# Mutating a nanobody against ribose-5-phosphate isomerase

The target was ribose-5-phosphate isomerase from Oceanirhabdus.

Target sequence: MKLNYENVINTICHMKNIEREKLEEILKDRELKYLSLLILKKYNCLELEKIKGDFKINTKRTLKYNENKAEEKFLVNYNFREKYFHMDQEIIKKD

Starting nanobody, numbered sequentially along the chain: EVQLVESGGGLVQAGGSLRLSCVASGITIGNNYMAWYRQPPGNERDWVATIVPSGTGEADSVKGRFTVSRDNAKNTLYLQMNSLEPEDTATYYCWDIFSSIWGQGTLVTVSS

Backbone model:
Amino acid sequence: MKLNYENVINTICHMKNIEREKLEEILKDRELKYLSLLILKKYNCLELEKIKGDFKINTKRTLKYNENKAEEKFLVNYNFREKYFHMDQEIIKKD
Amino acid sequence: EVQLVESGGGLVQAGGSLRLSCVASGITIGNNYMAWYRQPPGNERDWVATIVPSGTGEADSVKGRFTVSRDNAKNTLYLQMNSLEPEDTATYYCWDIFSSIWGQGTLVTVSS
């Protein structure tokens, strides 16, 4: 895979006009947290050891719970899906 | 090479049913997010249904009539379309969200 965790994360930070060190604070926003998890999943970067510090998700069980919640929102919420596709377009541009 | 190939389209009378298939090659669709879209003649491509590991969702216009499913052993995505209406006439596309690959489409024509 061409993209890695930090590539994806840095693009998200750029989209939100924040420095990398502020990522943890903005991920308290549940929508952004879910969008970020799904994008990382698409690019095969969703590994527990890489996300612990930024997402404060410490177990596989908690990660799966958050994945399921993000998927539920993706299935039922049109605006969330559109934001996902927009974020993905920005990731692709930086590739 | 990654390909998605749709089939099962055709001419059907209103009230009828069709099952579309989307066979994937070059990827395993397993736990991928997959979707069906449709493009009516002269119009934009519209979302129809999405499947993710935890469930499915359908557009309001097809809810209760269309069902998306998959068979991982056959690496195939399905769209079961029941109670078809002339407004369902479109080219139907399958889309693998994770690979960003679209199929070539299969035409469904519903006659009144």

All structures here were computed rather than measured, so every effect on binding is a prediction.

## 1. Ser54→Ala, Trp95→Thr, Phe98→Tyr

Together, Ser54→Ala, Trp95→Thr and Phe98→Tyr were expected to reduce affinity relative to the starting template. In CDR2, Ser54 had hydrogen-bonded to target Glu71, while in CDR3, Trp95 lay against target Phe85 and Phe98 against target Lys41 and Lys42. The variant could not be placed reliably on the target, so the lost hydroxyl and aromatic surface were only possible causes.

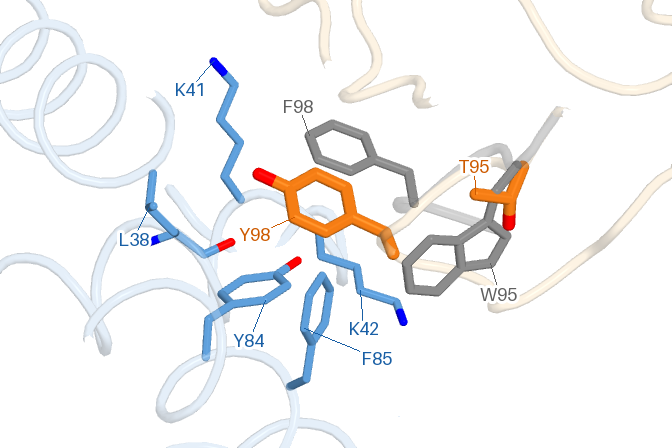
Phe98→Tyr and Trp95→Thr overlaid on the template complex near target Lys41, Lys42 and Phe85, with old side chains gray, new ones orange and target residues blue. In every panel, a dashed line is a polar contact in that particular model; the discussion ignores those that don't recur across predictions.

## 2. Gly55→Phe, Phe98→Glu

Pairing Gly55→Phe with Phe98→Glu was expected to reduce affinity. Gly55 in CDR2 had only grazed target Leu75. Glutamate might seem a natural partner for the target lysines beside Phe98, but it offers their aliphatic stems less surface than a ring. No dependable complex emerged to test that idea, and the template stayed.

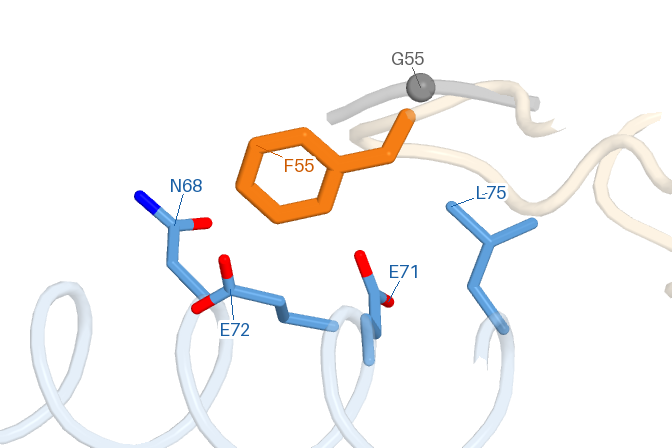
Gly55→Phe beside target Asn68, Glu71, Glu72 and Leu75.

## 3. Ile97→Tyr

Ile97→Tyr in CDR3 was expected to enhance affinity, and this variant became the template. Tyrosine kept isoleucine's backbone hydrogen bond to target Lys42 and its contacts with target Phe74 and Tyr84. Elsewhere, binder Val52 gained contact with target Phe74, and binder Phe98 lost its packing against target Lys41. A ring may have suited the aromatic patch in this setting, though its unchanged partners did not explain the gain.

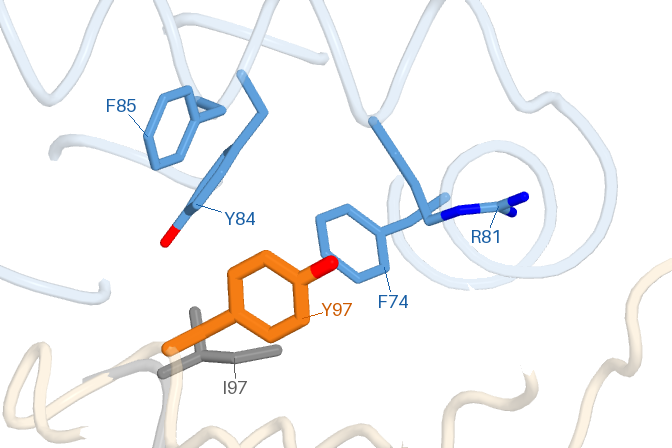
Ile97→Tyr among target Phe74, Arg81, Tyr84 and Phe85.

## 4. Tyr33→Trp

On its own, Tyr33→Trp was expected to reduce affinity sharply. Tyr33 in CDR1 had nestled against target Leu38, Glu71 and Phe74 and hydrogen-bonded to Glu71. The variant had no trustworthy placement, possibly because the larger indole did not fit that space.

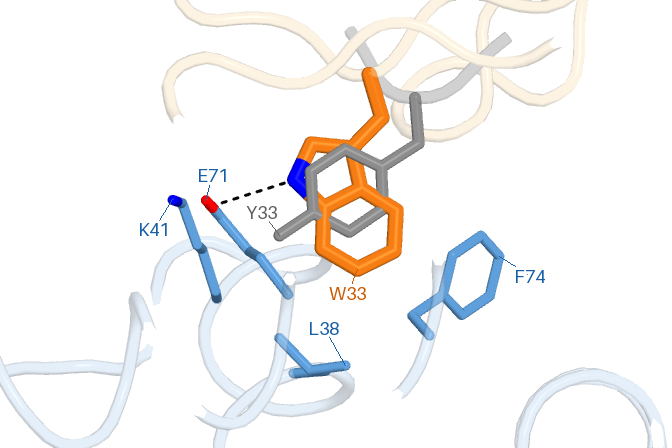
Tyr33→Trp near target Leu38, Glu71 and Phe74.

## 5. Tyr33→Trp, Ser54→Lys

Combining Tyr33→Trp with Ser54→Lys was also expected to reduce affinity greatly. Lysine could in principle replace serine's hydrogen bond to target Glu71 with a salt bridge. The binding geometry remained uncertain, however, and the added charge did not rescue the tryptophan.

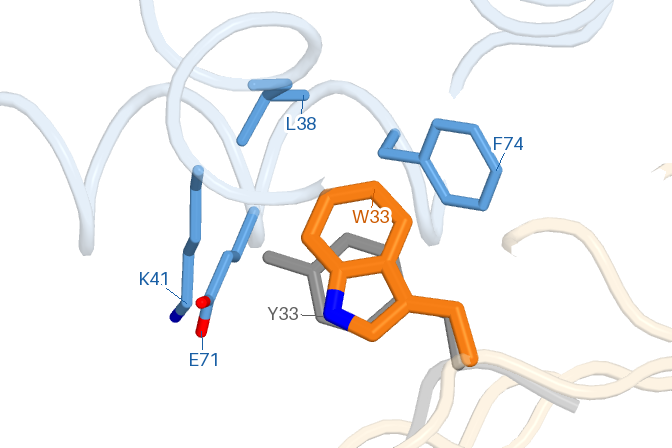
Tyr33→Trp with target Leu38, Lys41, Glu71 and Phe74.

## 6. Val52→Leu, Trp95→Phe, Tyr97→Trp

A large reduction in affinity was expected from Val52→Leu, Trp95→Phe and Tyr97→Trp. Val52 had touched target Glu71, Phe74 and Leu75, while the two CDR3 rings covered target Phe74, Tyr84 and Phe85. Each mutation kept the chemical class but changed the size, suggesting that shape mattered, although no reliable model showed where.

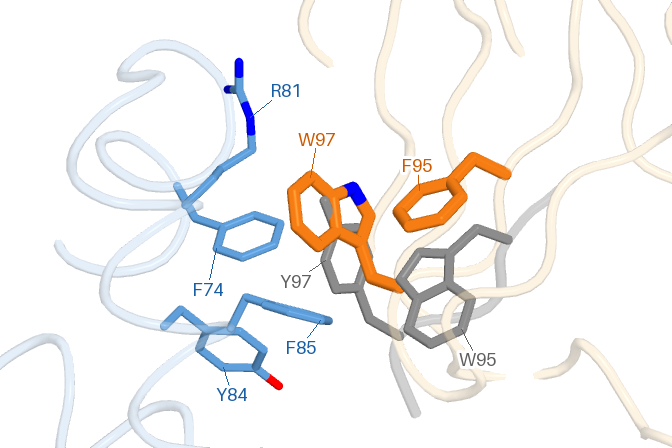
Tyr97→Trp and Trp95→Phe near target Phe74, Tyr84 and Phe85.

## 7. Tyr33→Gln, Gly55→Asn, Ser100→His

The variant carrying Tyr33→Gln, Gly55→Asn and Ser100→His was expected to reduce affinity severely. Glutamine can form hydrogen bonds but lacks the ring that had met target Leu38 and Phe74. Histidine replaced a CDR3 serine bonded to target Lys42, and asparagine added bulk near target Leu75. The new contacts could not be established.

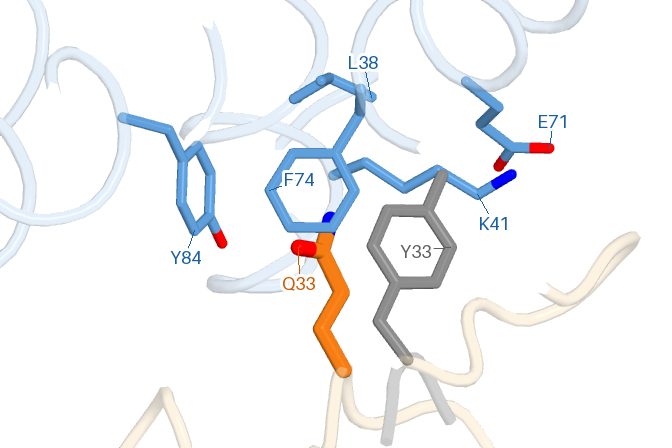
Tyr33→Gln beside target Leu38, Glu71, Phe74 and Tyr84.

## 8. Tyr33→Thr, Thr50→Arg

Tyr33→Thr plus Thr50→Arg was expected to reduce affinity steeply. Thr50 in CDR2 had rested on target Phe74 and Leu75, a nonpolar patch probably ill suited to a long, charged side chain. With the binder's Tyr33 ring also gone and no convincing complex, neither mutation could be singled out.

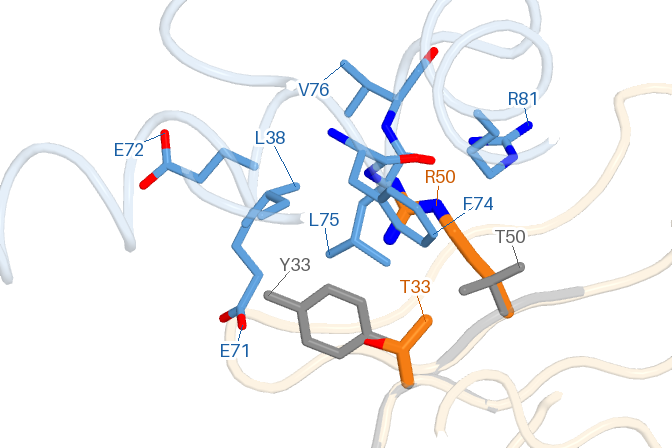
Tyr33→Thr and Thr50→Arg superimposed on the template complex near target Leu38, Glu71, Phe74 and Leu75.

## 9. Tyr33→Phe, Phe98→Leu

With Tyr33→Phe and Phe98→Leu, affinity was expected to be much reduced. Phenylalanine lacks the hydroxyl that tyrosine offered target Glu71, whereas binder Phe98 only brushed target Lys42 and Tyr84 in this template. That made the hydroxyl the likelier cause, but the variant's position on the target was unresolved.

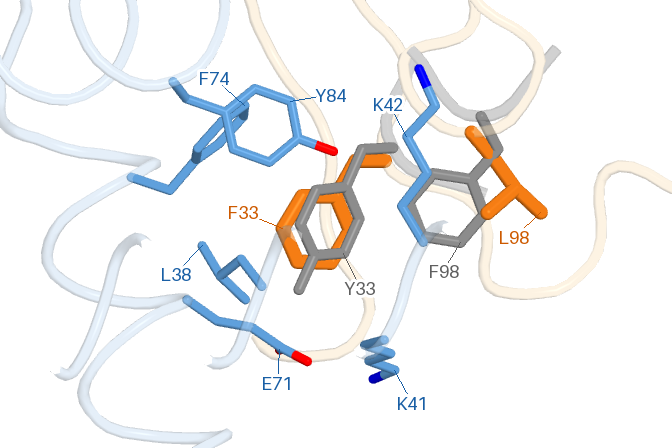
Tyr33→Phe and Phe98→Leu near target Lys42, Glu71, Phe74 and Tyr84.

## 10. Thr50→Tyr, Pro53→Lys

The CDR2 mutations Thr50→Tyr and Pro53→Lys were expected to reduce affinity strongly. Tyrosine may have been too big for threonine's place against target Phe74 and Leu75. Pro53 made only glancing contact with target Glu71 but may have stiffened the loop. No reliable structure supported either explanation.

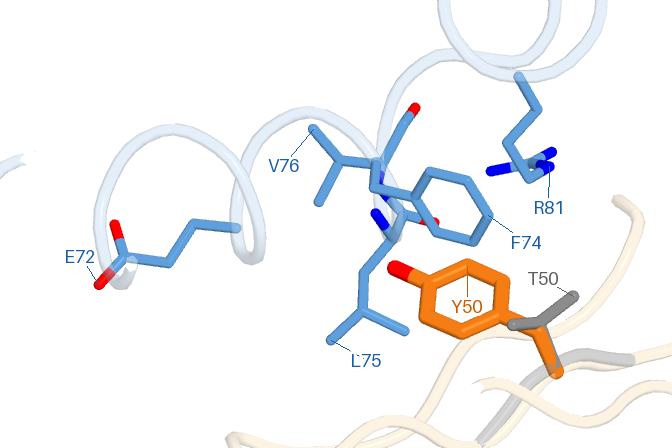
Thr50→Tyr overlaid on the template complex beside target Phe74, Leu75 and Arg81.

## 11. Tyr33→Ile, Gly55→Asn, Phe98→Thr

Introducing Tyr33→Ile, Gly55→Asn and Phe98→Thr was expected to reduce affinity greatly. Isoleucine is hydrophobic but supplies neither a flat ring for target Phe74 nor a side-chain donor for target Glu71. The other two binder positions had been marginal contacts, and the new interface could not be modelled with confidence.

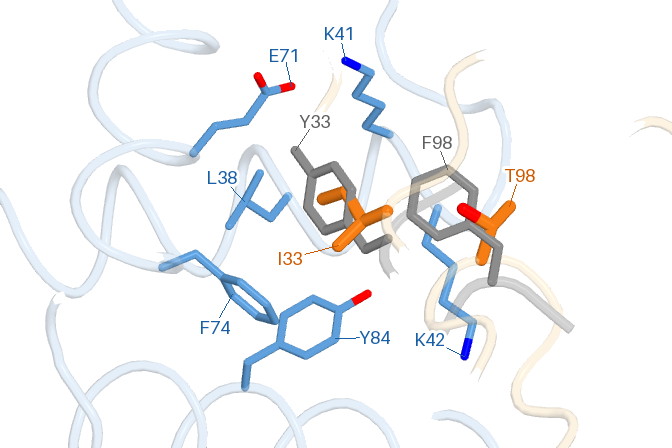
Tyr33→Ile and Phe98→Thr with target Leu38, Lys42, Glu71 and Phe74.

## 12. Tyr33→Ser, Ser54→Arg, Gly55→Tyr

Sharply reduced affinity was expected for Tyr33→Ser, Ser54→Arg and Gly55→Tyr. Both binder side chains that had hydrogen-bonded to target Glu71 were replaced, and a ring was added near target Leu75. Serine was probably too short to stand in for tyrosine, though the variant's placement was uncertain.

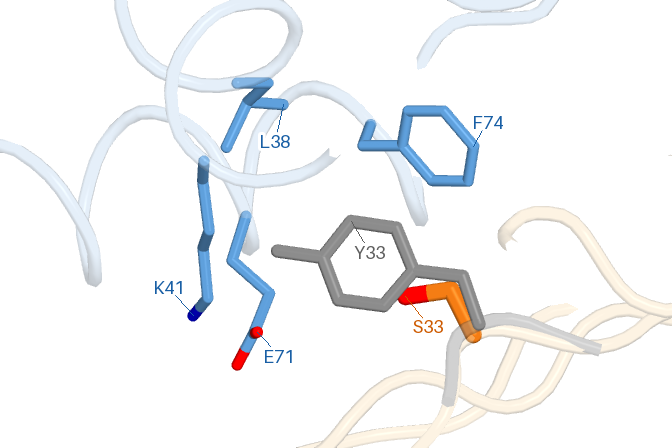
Tyr33→Ser superimposed on the template complex near target Leu38, Glu71 and Phe74.

## 13. Tyr33→Gln, Phe98→Tyr

Tyr33→Gln with Phe98→Tyr was expected to reduce affinity by a wide margin. An extra hydroxyl on the fringe of the interface, near target Lys42 and Tyr84, apparently could not offset removing the ring beside target Leu38 and Phe74. No clear binding arrangement emerged.

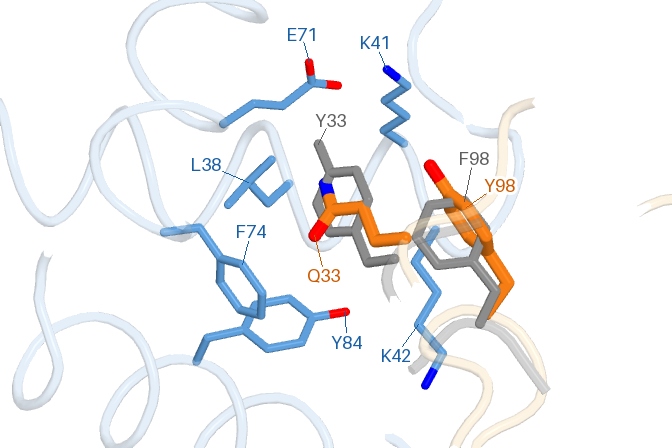
Tyr33→Gln and Phe98→Tyr near target Leu38, Lys42, Phe74 and Tyr84.

## 14. Tyr33→Thr, Ser54→Trp, Gly57→Asn

Jointly, Tyr33→Thr, Ser54→Trp and Gly57→Asn were expected to reduce affinity heavily. Around target Glu71, a large hydrogen-bonding partner became small and a small one became large, which may have spoiled the fit. Binder Gly57 had only skimmed target Leu75, and without a dependable model the asparagine's role was unknown.

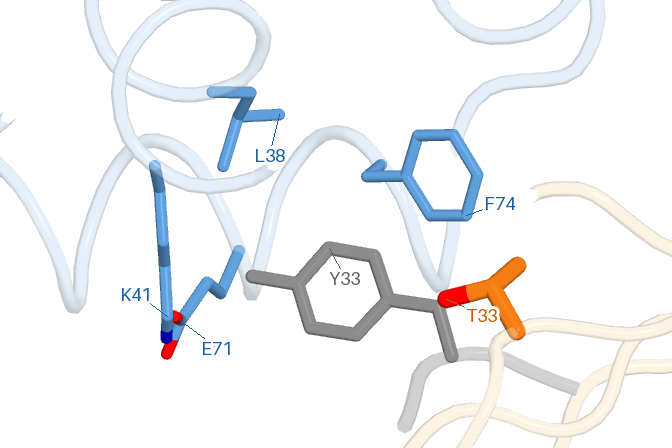
Tyr33→Thr beside target Leu38, Glu71 and Phe74.

## 15. Asn32→His, Gly57→Ala

Asn32→His and Gly57→Ala were expected to enhance affinity, and both joined Tyr97 in the template. In CDR2, Ala57 now sat against target Leu75, which glycine had hardly reached. Binder position 32 in CDR1 made no consistent target contact before or after. A methyl group filling a small hydrophobic gap was the simplest reading, although an indirect contribution from histidine could not be excluded.

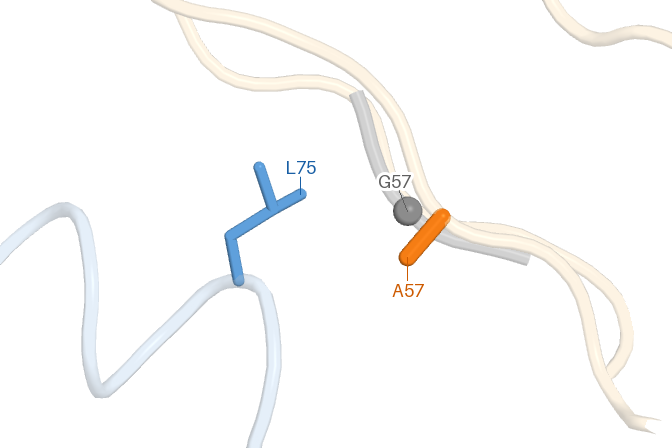
Gly57→Ala next to target Leu75.

## 16. Tyr33→Phe

Tyr33→Phe alone was expected to reduce affinity sharply, so the template was retained. The ring still contacted target Leu38, Glu71 and Phe74, but the hydrogen bond to Glu71 disappeared. Because only the hydroxyl differed, this template appeared to depend on that bond, perhaps because covering a carboxylate is costly when it loses a polar partner.

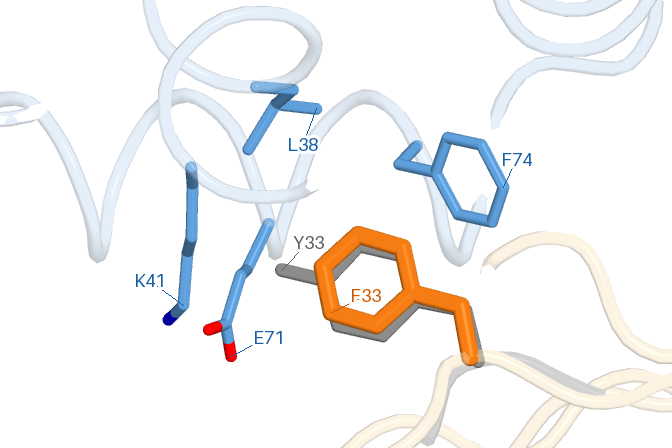
Tyr33→Phe among target Leu38, Lys41, Glu71 and Phe74.

## 17. Tyr33→Phe, Tyr97→Ile, Ser100→Tyr

The combination of Tyr33→Phe, Tyr97→Ile and Ser100→Tyr was expected to enhance affinity greatly, and it became the template. Phe33 again kept its packing without the bond to target Glu71. Ile97 stayed on target Phe74, exchanged target Tyr84 for Phe85, and lost the backbone bond to target Lys42. Tyr100 gave up serine's bond to that lysine, kept one to target Asp88, and added packing against target Phe85 and Ile92.

The surrounding interface shifted too. Binder Pro53, Ser54 and Phe98 settled against target Glu71, Asn68 and Lys42, respectively. Framework Trp47 lost its packing against target Arg81, as did binder Thr50 and Val52 against target Phe74.

Tyr100 plausibly helped by covering more hydrophobic surface while still satisfying the aspartate, but it was never tested alone. Phe33 and Ile97 had each fared worse than tyrosine in earlier comparisons, so the gain could be credited only to the combination.

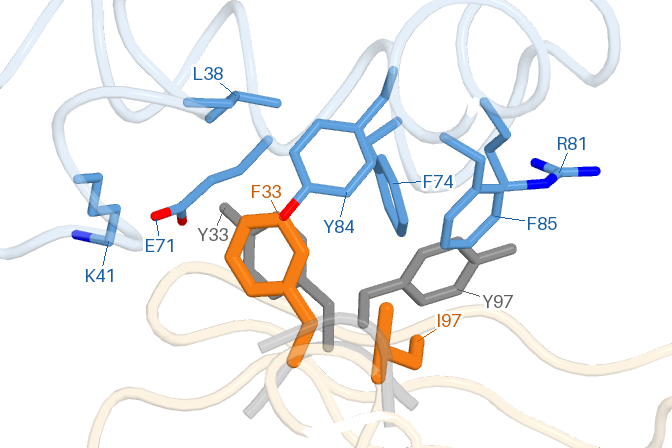
Tyr33→Phe and Tyr97→Ile near target Leu38, Glu71, Phe74, Tyr84 and Phe85.

## What the predictions favored

Variant 17 was the best design overall and was expected to enhance affinity greatly over the starting nanobody. It carried Asn32→His, Tyr33→Phe, Gly57→Ala and Ser100→Tyr, with position 97 back at isoleucine.

Final sequence: EVQLVESGGGLVQAGGSLRLSCVASGITIGNHFMAWYRQPPGNERDWVATIVPSGTAEADSVKGRFTVSRDNAKNTLYLQMNSLEPEDTATYYCWDIFSYIWGQGTLVTVSS

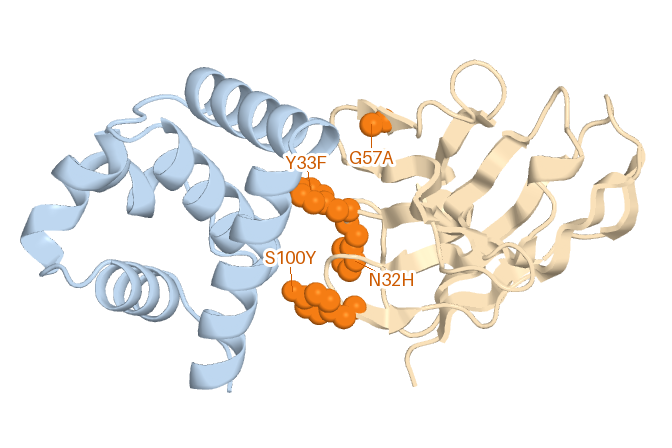
The whole final complex, with the target pale blue, the binder pale orange and side chains that differ from the start as orange spheres.

The predictions favored close hydrophobic coverage of the target's helices, supported by hydrogen bonds. At binder position 33, that meant a six-membered aromatic ring against target Leu38, Glu71 and Phe74. Tyrosine won the direct comparison, and phenylalanine succeeded only alongside Ile97 and Tyr100.

In CDR2, compact side chains did best: Thr50, Val52 and Ala57 around target Leu75, with Pro53 touching target Glu71 and Ser54 hydrogen-bonding to it. In CDR3, larger hydrophobic residues were favored. Trp95, Ile97 and Tyr100 gathered around target Phe85, Tyr100 also reached target Ile92 and Asp88, and Phe98 held target Lys42 through packing and a backbone hydrogen bond.

The predictions argued against tryptophan or nonaromatic residues at binder position 33, and against bulky or charged additions to CDR2. Most of those mutations came in groups, however, so their individual costs remained uncertain.